Designing a nanobody for a fungal GST C-terminal domain

How does a nanobody grip a surface that mixes charged, polar and oily side chains? Burying a hydrocarbon is favorable, but a polar group stripped of water needs a new partner, and the same few loops must meet both demands. The target here is a GST C-terminal domain-containing protein from Aspergillaceae. All structures and outcomes below are computed, and none has been tested in the laboratory.

Target sequence: MNVFDEEKRGFTALYTPSRSEDGITVAILLELLRQPHSVHIVDKVEAINDVEARNTATLLPAIVDTADSGVKKIIDGNLITEYLLGRYDKDLKLSCPEGSNQAREVDDWLSFLNGSAHHFQPPSGDNLSGEETTPSVREVLRIYLHLEQQLQKMLTQYLVGSRLTLADLVAFPFAATADSYGLDLERFPQVTALYNRLMSEHFVRRALAAVKIA

Starting nanobody: QVQLQESGGGLVQAGGSLRLSCTVSGRDSNVLLTGWFRQAAGKGREFVAAMGSRSGGTYHTDSVKGRFTISKDSAKNTMYLQMNSLKPEDTAVYYCAHLTGGSLFYRAENYDNWGQGTQVTVSS

A model of the two together, with the target as the first chain:
Amino acid sequence: MNVFDEEKRGFTALYTPSRSEDGITVAILLELLRQPHSVHIVDKVEAINDVEARNTATLLPAIVDTADSGVKKIIDGNLITEYLLGRYDKDLKLSCPEGSNQAREVDDWLSFLNGSAHHFQPPSGDNLSGEETTPSVREVLRIYLHLEQQLQKMLTQYLVGSRLTLADLVAFPFAATADSYGLDLERFPQVTALYNRLMSEHFVRRALAAVKIA
Amino acid sequence: QVQLQESGGGLVQAGGSLRLSCTVSGRDSNVLLTGWFRQAAGKGREFVAAMGSRSGGTYHTDSVKGRFTISKDSAKNTMYLQMNSLKPEDTAVYYCAHLTGGSLFYRAENYDNWGQGTQVTVSS
Repeated sequence: MNVFDEEKRGFTALYTPSRSEDGITVAILLELLRQPHSVHIVDKVEAINDVEARNTATLLPAIVDTADSGVKKIIDGNLITEYLLGRYDKDLKLSCPEGSNQAREVDDWLSFLNGSAHHFQPPSGDNLSGEETTPSVREVLRIYLHLEQQLQKMLTQYLVGSRLTLADLVAFPFAATADSYGLDLERFPQVTALYNRLMSEHFVRRALAAVKIA
Repeated sequence: QVQLQESGGGLVQAGGSLRLSCTVSGRDSNVLLTGWFRQAAGKGREFVAAMGSRSGGTYHTDSVKGRFTISKDSAKNTMYLQMNSLKPEDTAVYYCAHLTGGSLFYRAENYDNWGQGTQVTVSS
């Protein structure tokens, strides 16, 4: 009798705008973690077809995560990755040992990527639409230039060492949506290498298909 | 049981700087985000800044963006709030707290575990 499979899988509904960098990261995480899920392309929180999620979420992307117990959790924005890793990354596929140098490097990358690409403004009153801040071309270019500089300097296969981490998954969508910003990947060899490296993974390609990016 | 302790508050003149610390005793793998809130006299707790426990993502309310910086030292299990260019309207008790669920991270009522607070007073 095999009893090592203790994971209890529920179902996760992802609601995301098309070509959302955060939405792409979440879609990749769901594939990598093998979480049963569906992807719903919506442009506004008001278009979410789950009434509780529409009334609770303020940002896109948003997830509705229903446990085997039937308990629902509604998580949005950048909190989704914290939630998914804490709940579903039991095999430590993306997690680094707490306090390690690798964990610190991942944290530094995420602080840079999130700080460069995201601005926060709480919604006023009972308006549940929220305001998601799309990065400017200048902010994305800053990300590209930093990626080029650091990857060239470090000569590593991934942003942090020789294995995939959350840093790579958060950076990748900026390369995958380059055309939205009028940026030509061919001018950025290290960003192109990151893109190609992640595109070689079946779970990445499945995620891009799910969010309808090719 | 996880406990949070704030420190580093004090009196400072406008334009000055302070660094607040939030030290965590123990661990809770369910924590999504550690946030800073502040409470001015006679007012409710208002969101200031927050940092993701695993992602390192940061959030700031507009009135402090560019002036306040949140960081962490995982080895010391401590989160910091560096406050620069302080203004009299920054005067408040500053609290750190843990978020373990919910979606409105800027709402104090969604936070579960709170520290006791540290006073920051900015004189003109």

Numbering runs sequentially along each chain and follows no antibody scheme. Each round makes replacements in the binder and compares the result with the parent sequence, the best design up to that point.

Round 1. In the binder's CDR2, Ser55 hydrogen-bonds to target Glu82; in CDR3, Ser103 bonds to the backbone of target Thr56. What follows from S55T and S103H? Prediction: a gain, and both carry forward. Thr55 keeps the Glu82 bonds, adds a backbone bond to target Asn114 and rests against target Thr81, while His103 trades its bond for packing on Thr56. Threonine plausibly helps by adding a methyl group while keeping the hydroxyl, though either replacement could be responsible.

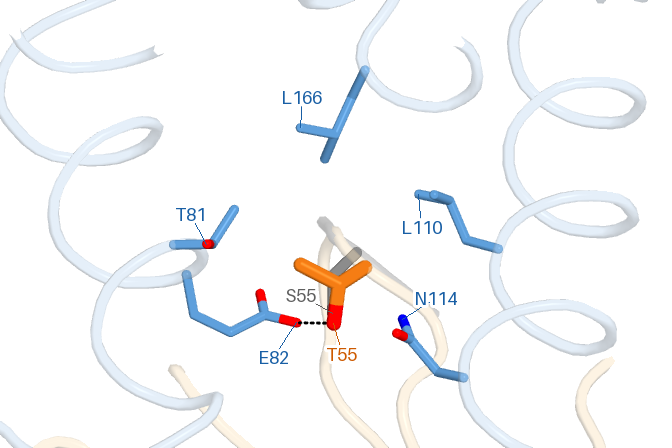
S55T beside target Thr81, Glu82 and Asn114, with the old side chain gray, the new one orange and target residues blue. In every panel, a dashed line is a polar contact in that particular model; the text counts only contacts that most of the models share.

Round 2. Binder Thr55 sits against target Thr81 and Glu82, and Tyr59, also in CDR2, against target Asn78 and Phe120. How do T55R and Y59L fare? Prediction: a large loss, with no reliable binding mode, so the parent stays. Arginine may be too long for its site, or leucine a poor substitute for the ring.

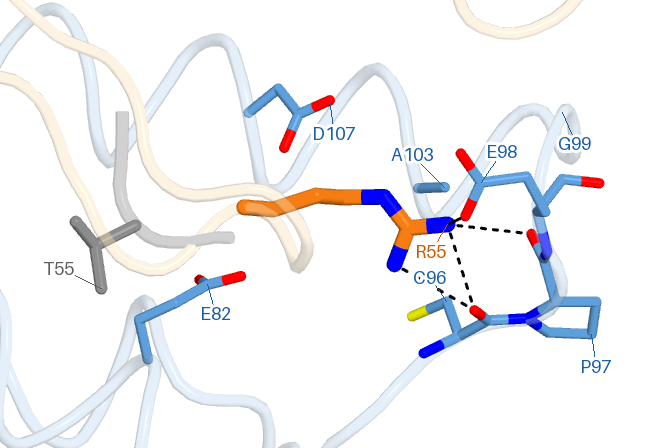
T55R with target Glu82, Glu98 and Asp107.

Round 3. Binder Thr55 bonds to target Glu82, and His103 leans on target Thr56. What about T55F and H103A? Prediction: affinity falls, and neither is kept. Phe55 reaches target Leu85, Leu110 and Leu166, and Ala103 still touches Thr56. The new oily contacts may not repay the lost hydroxyl bond to Glu82.

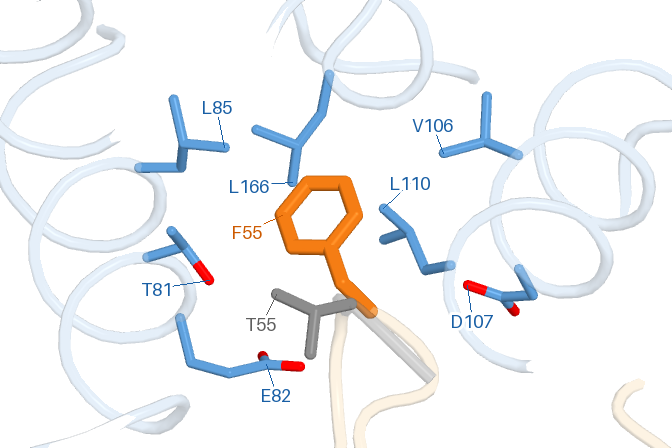
T55F among target Glu82, Leu85, Leu110 and Leu166.

Round 4. In CDR1, binder Arg27 pairs with target Glu98 and Leu32 lies on target Glu82 and Tyr83; binder Tyr59 meets target Asn78 and Phe120. What do R27M, L32Y and Y59F do? Prediction: affinity falls steeply, the model cannot place the binder with confidence, and all are dropped. The lost charge, added bulk or missing hydroxyl could each be responsible.

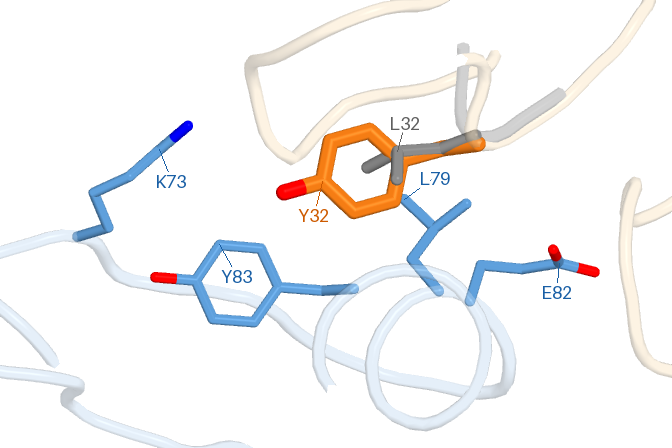
L32Y, laid onto the earlier pose, near target Leu79, Glu82 and Tyr83.

Round 5. Binder Gly57 in CDR2 only grazes target Asn114, as Leu104 in CDR3 does target Thr58. What happens with G57R and L104R? Prediction: affinity rises, and both join the parent sequence. Arg57 hydrogen-bonds to target Asn78 and lies against it and Asn114, while Arg104 contacts target Thr58 and Leu128. Long side chains with polar tips probably reach surface that was previously underused.

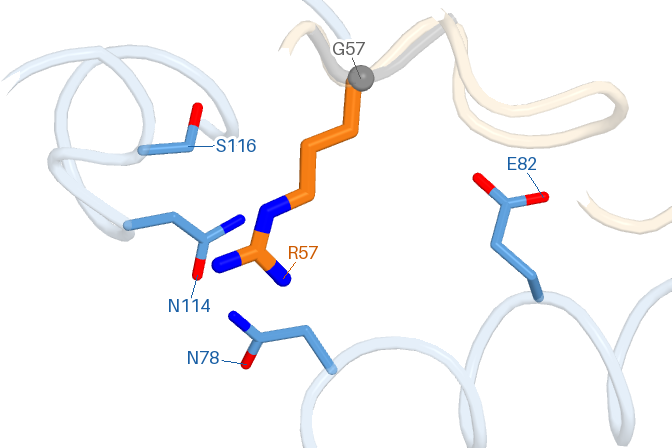
G57R, with the old binder laid onto the new pose, near target Asn78 and Asn114.

Round 6. Binder Ser29 in CDR1 has no lasting partner, His103 touches target Thr56, and Phe105 in CDR3 covers target Leu79 and Phe120. Where do S29D, H103S and F105M lead? Prediction: a gain, and all three are retained. Asp29 also lacks a steady partner, Ser103 makes only light contact, and Met105 keeps Phe120. Elsewhere, binder Arg57 moves from target Asn78 to Leu110, and binder Ser74 gains a backbone bond to target Glu98. These contacts offer no clear explanation.

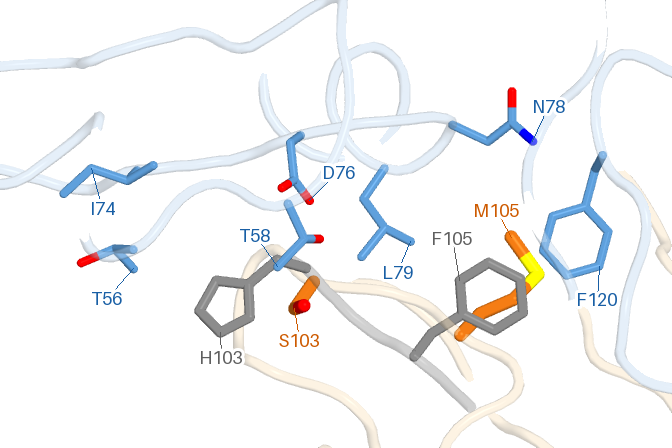
H103S and F105M near target Thr56, Asp76, Leu79 and Phe120.

Round 7. Binder Gly52 in CDR2 brushes target Glu82, while Gly102 and Ser103 in CDR3 skim target Asp76 and Leu79. What comes of G52S, G102D and S103A? Prediction: a large loss without a dependable pose, leaving the parent unchanged. Asp102 may repel Asp76, or position 52 may have no room for a side chain.

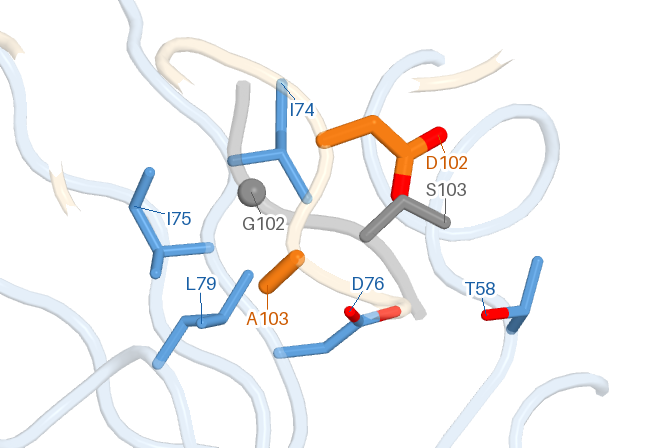
S103A and G102D, laid onto the earlier pose, near target Ile74, Asp76 and Leu79.

Round 8. Binder Gly52 lies near target Glu82, Arg57 on target Leu110, and Tyr106 of CDR3 on target Phe120, Pro122 and Pro123. How do G52N, R57Y and Y106S compare? Prediction: affinity drops sharply, no convincing complex emerges, and none is kept. Aromatic rings stack well on proline, so losing Tyr106 is one plausible cause; crowding at position 52 is another.

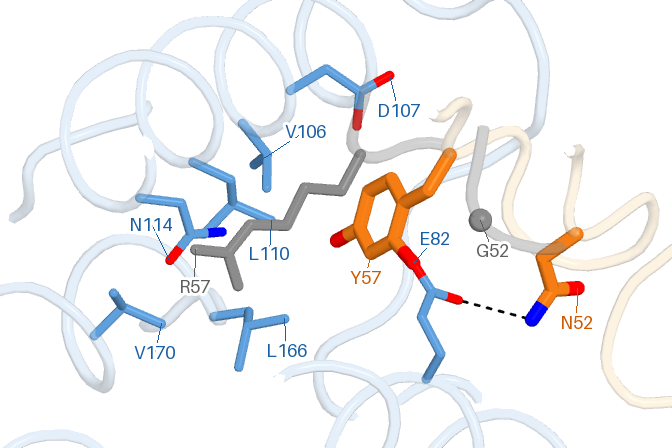
R57Y and G52N with target Glu82, Leu110 and Asn114.

Round 9. Binder Thr55 bonds to target Glu82 and touches target Leu166, and Arg57 rests on target Leu110. What results from restoring the original residues with T55S and R57G? Prediction: little change, and the parent keeps threonine and arginine. Ser55 preserves both Glu82 bonds, while Gly57 makes only faint contact. Binder Thr58 and Lys65 pick up bonds to target Ser111 and the Gly115 backbone, perhaps offsetting the lost packing. At position 55, the hydroxyl seems to matter more than the methyl.

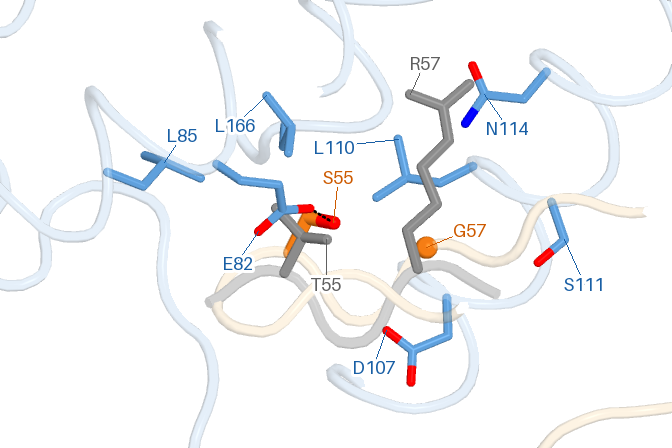
T55S and R57G near target Glu82, Leu110 and Leu166.

Round 10. Binder Leu33 in CDR1 packs against target Leu79, which Gly101 in CDR3 just reaches, and Tyr106 covers target Phe120, Pro122 and Pro123. What is the effect of L33H, G101Y and Y106I? Prediction: a large loss, with placement uncertain, so all are discarded. Polarity or bulk beside Leu79 could hurt, as could removing the ring at position 106.

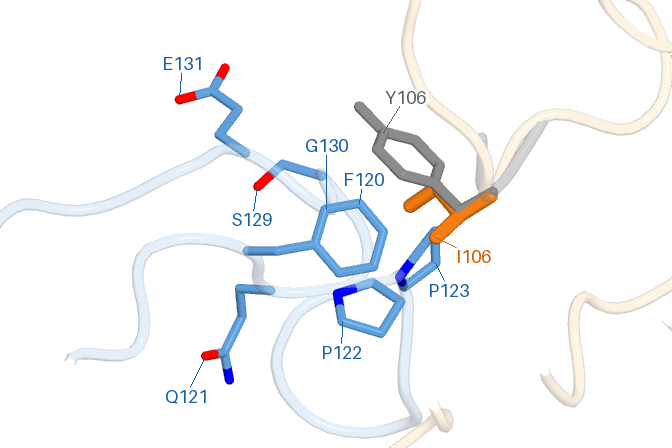
Y106I, laid onto the earlier pose, beside target Phe120, Pro122 and Pro123.

Round 11. Binder Thr55 bonds to target Glu82, and Arg104 bonds to target Thr58 while touching target Leu59. What do T55Y and R104I bring? Prediction: affinity falls far, and the parent stands. Tyr55 leaves Glu82 for target Leu85, Val106 and Leu166, bonding to the target's Leu94 backbone. Ile104 packs on Thr58 and Leu59 without bonding. Both give up polar partners, which likely outweighs the added packing.

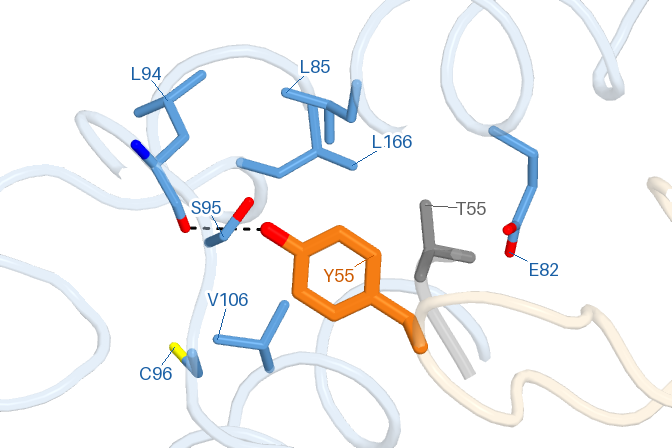
T55Y among target Glu82, Leu85, Leu94, Val106 and Leu166.

Round 12. Binder Tyr59 lies on target Asn78 and Asn114, Ser103 near target Asp76, and Tyr106 on target Phe120, Pro122 and Pro123. How does the complex respond to Y59P, S103E and Y106Q? Prediction: a large loss and no trustworthy pose; none carries forward. Two rings disappear, proline may distort the backbone, and glutamate may repel Asp76, so the causes cannot be separated.

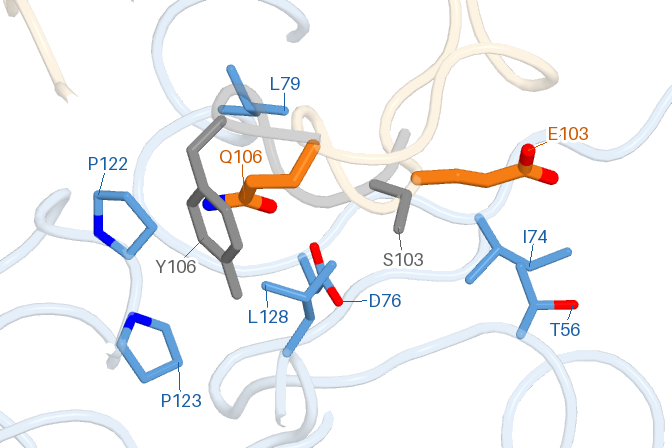
Y106Q and S103E with target Asp76, Pro122 and Pro123.

Round 13. Binder Ser53 in CDR2 scarcely meets target Glu82, Gly102 skims target Ile74 through Asp76 and Leu79, and Met105 rests on target Phe120. What follows from S53G, G102S and M105Y? Prediction: affinity rises, giving a new parent sequence. The binder shifts, and Gly53 makes a backbone bond to Glu82, while Ser102 and Tyr105 touch the target only lightly. Binder Arg54 gains contacts with Glu82, and Asp29 reaches target Gly86. Glycine may let CDR2 settle closer, though its contribution is not isolated.

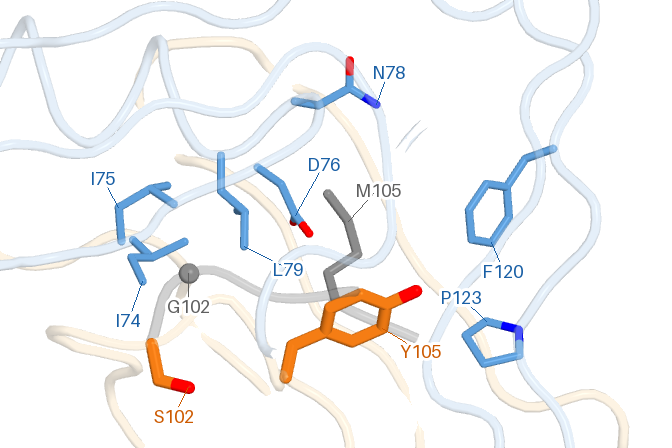
M105Y and G102S near target Ile75, Leu79, Phe120 and Pro123.

Round 14. Binder Leu32 lies against target Glu82 and Tyr83, Tyr59 grazes target Asn78 and Leu79, and Arg104 grazes target Asn55 and Thr56. What about L32N, Y59L and R104H? Prediction: affinity falls heavily, no pose is well supported, and the parent stays. Asparagine may fit poorly where leucine packed, and Tyr59 may matter more than its light contacts suggest.

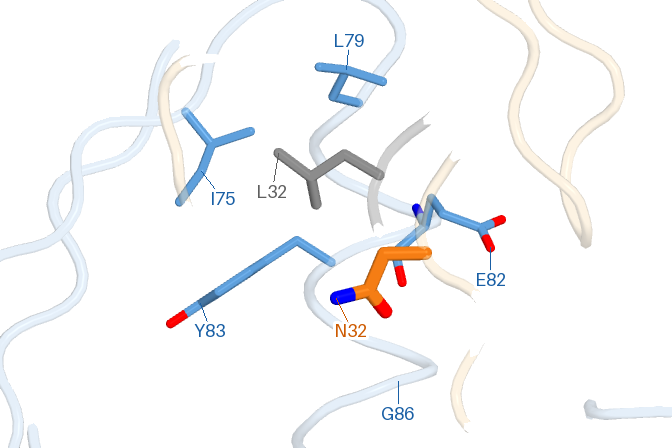
L32N beside target Leu79, Glu82 and Tyr83.

Round 15. Binder Asp29 touches target Gly86 and forms a salt bridge with target Lys90, while Thr55 bonds to target Glu82 and Asn114. Where do D29S and T55Y lead? Prediction: a large loss, and neither is kept. Ser29 has no steady partner, and Tyr55 moves to target Ala103, Val106 and Leu166. The binder shifts, and its Gly53 and Arg54 lose bonds to Glu82. The ring probably pries CDR2 away, with the missing salt bridge perhaps adding to the cost.

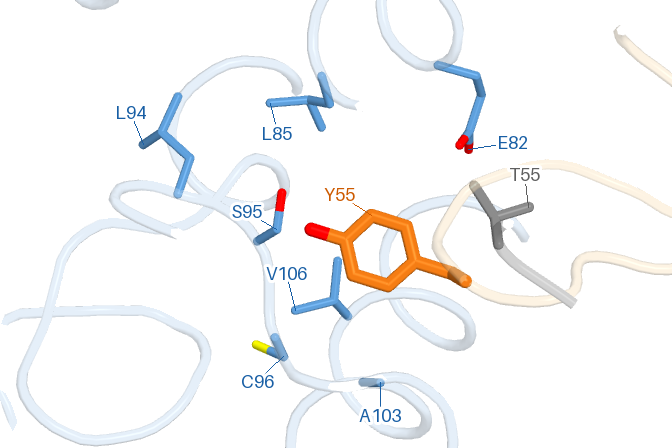
T55Y, with the old binder laid onto the new pose, near target Glu82, Ala103 and Val106.

The best design is the parent from round 13, a large predicted gain over the start, with a confidently modelled interface. It carries S29D, S53G, S55T, G57R, G102S, L104R and F105Y.

Final nanobody: QVQLQESGGGLVQAGGSLRLSCTVSGRDDNVLLTGWFRQAAGKGREFVAAMGGRTGRTYHTDSVKGRFTISKDSAKNTMYLQMNSLKPEDTAVYYCAHLTGSSRYYRAENYDNWGQGTQVTVSS

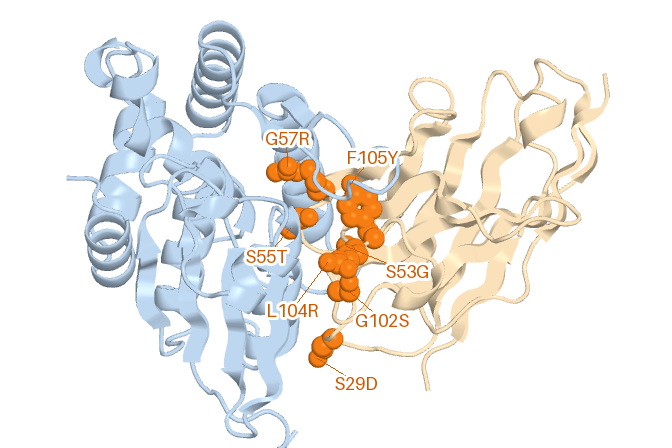
The final complex, with the target pale blue, the binder pale orange and side chains that differ from the start as orange spheres.

What does this target want from a binder? The predictions favor close hydrogen bonding to target Glu82 from binder Gly53, Arg54 and a small hydroxyl residue at position 55. Around that center, charges find their opposites: binder Asp29 with target Lys90, framework Lys72 with target Asp107, and Arg57 with target Asp22 and Glu132, although Arg57 appeared dispensable in an earlier pose. Binder Ser103 bonds to target Asp76. Nonpolar packing comes from binder Leu32 on target Tyr83, Leu33 on target Leu79, and Tyr106 on target Pro123 and Leu128.

The predictions argue against bulky residues at binder position 55, acids at 102 or 103, and replacing Gly52, Leu32, Tyr59 or Tyr106. Every such variant lost ground, but each included other replacements, so these cautions remain inferences.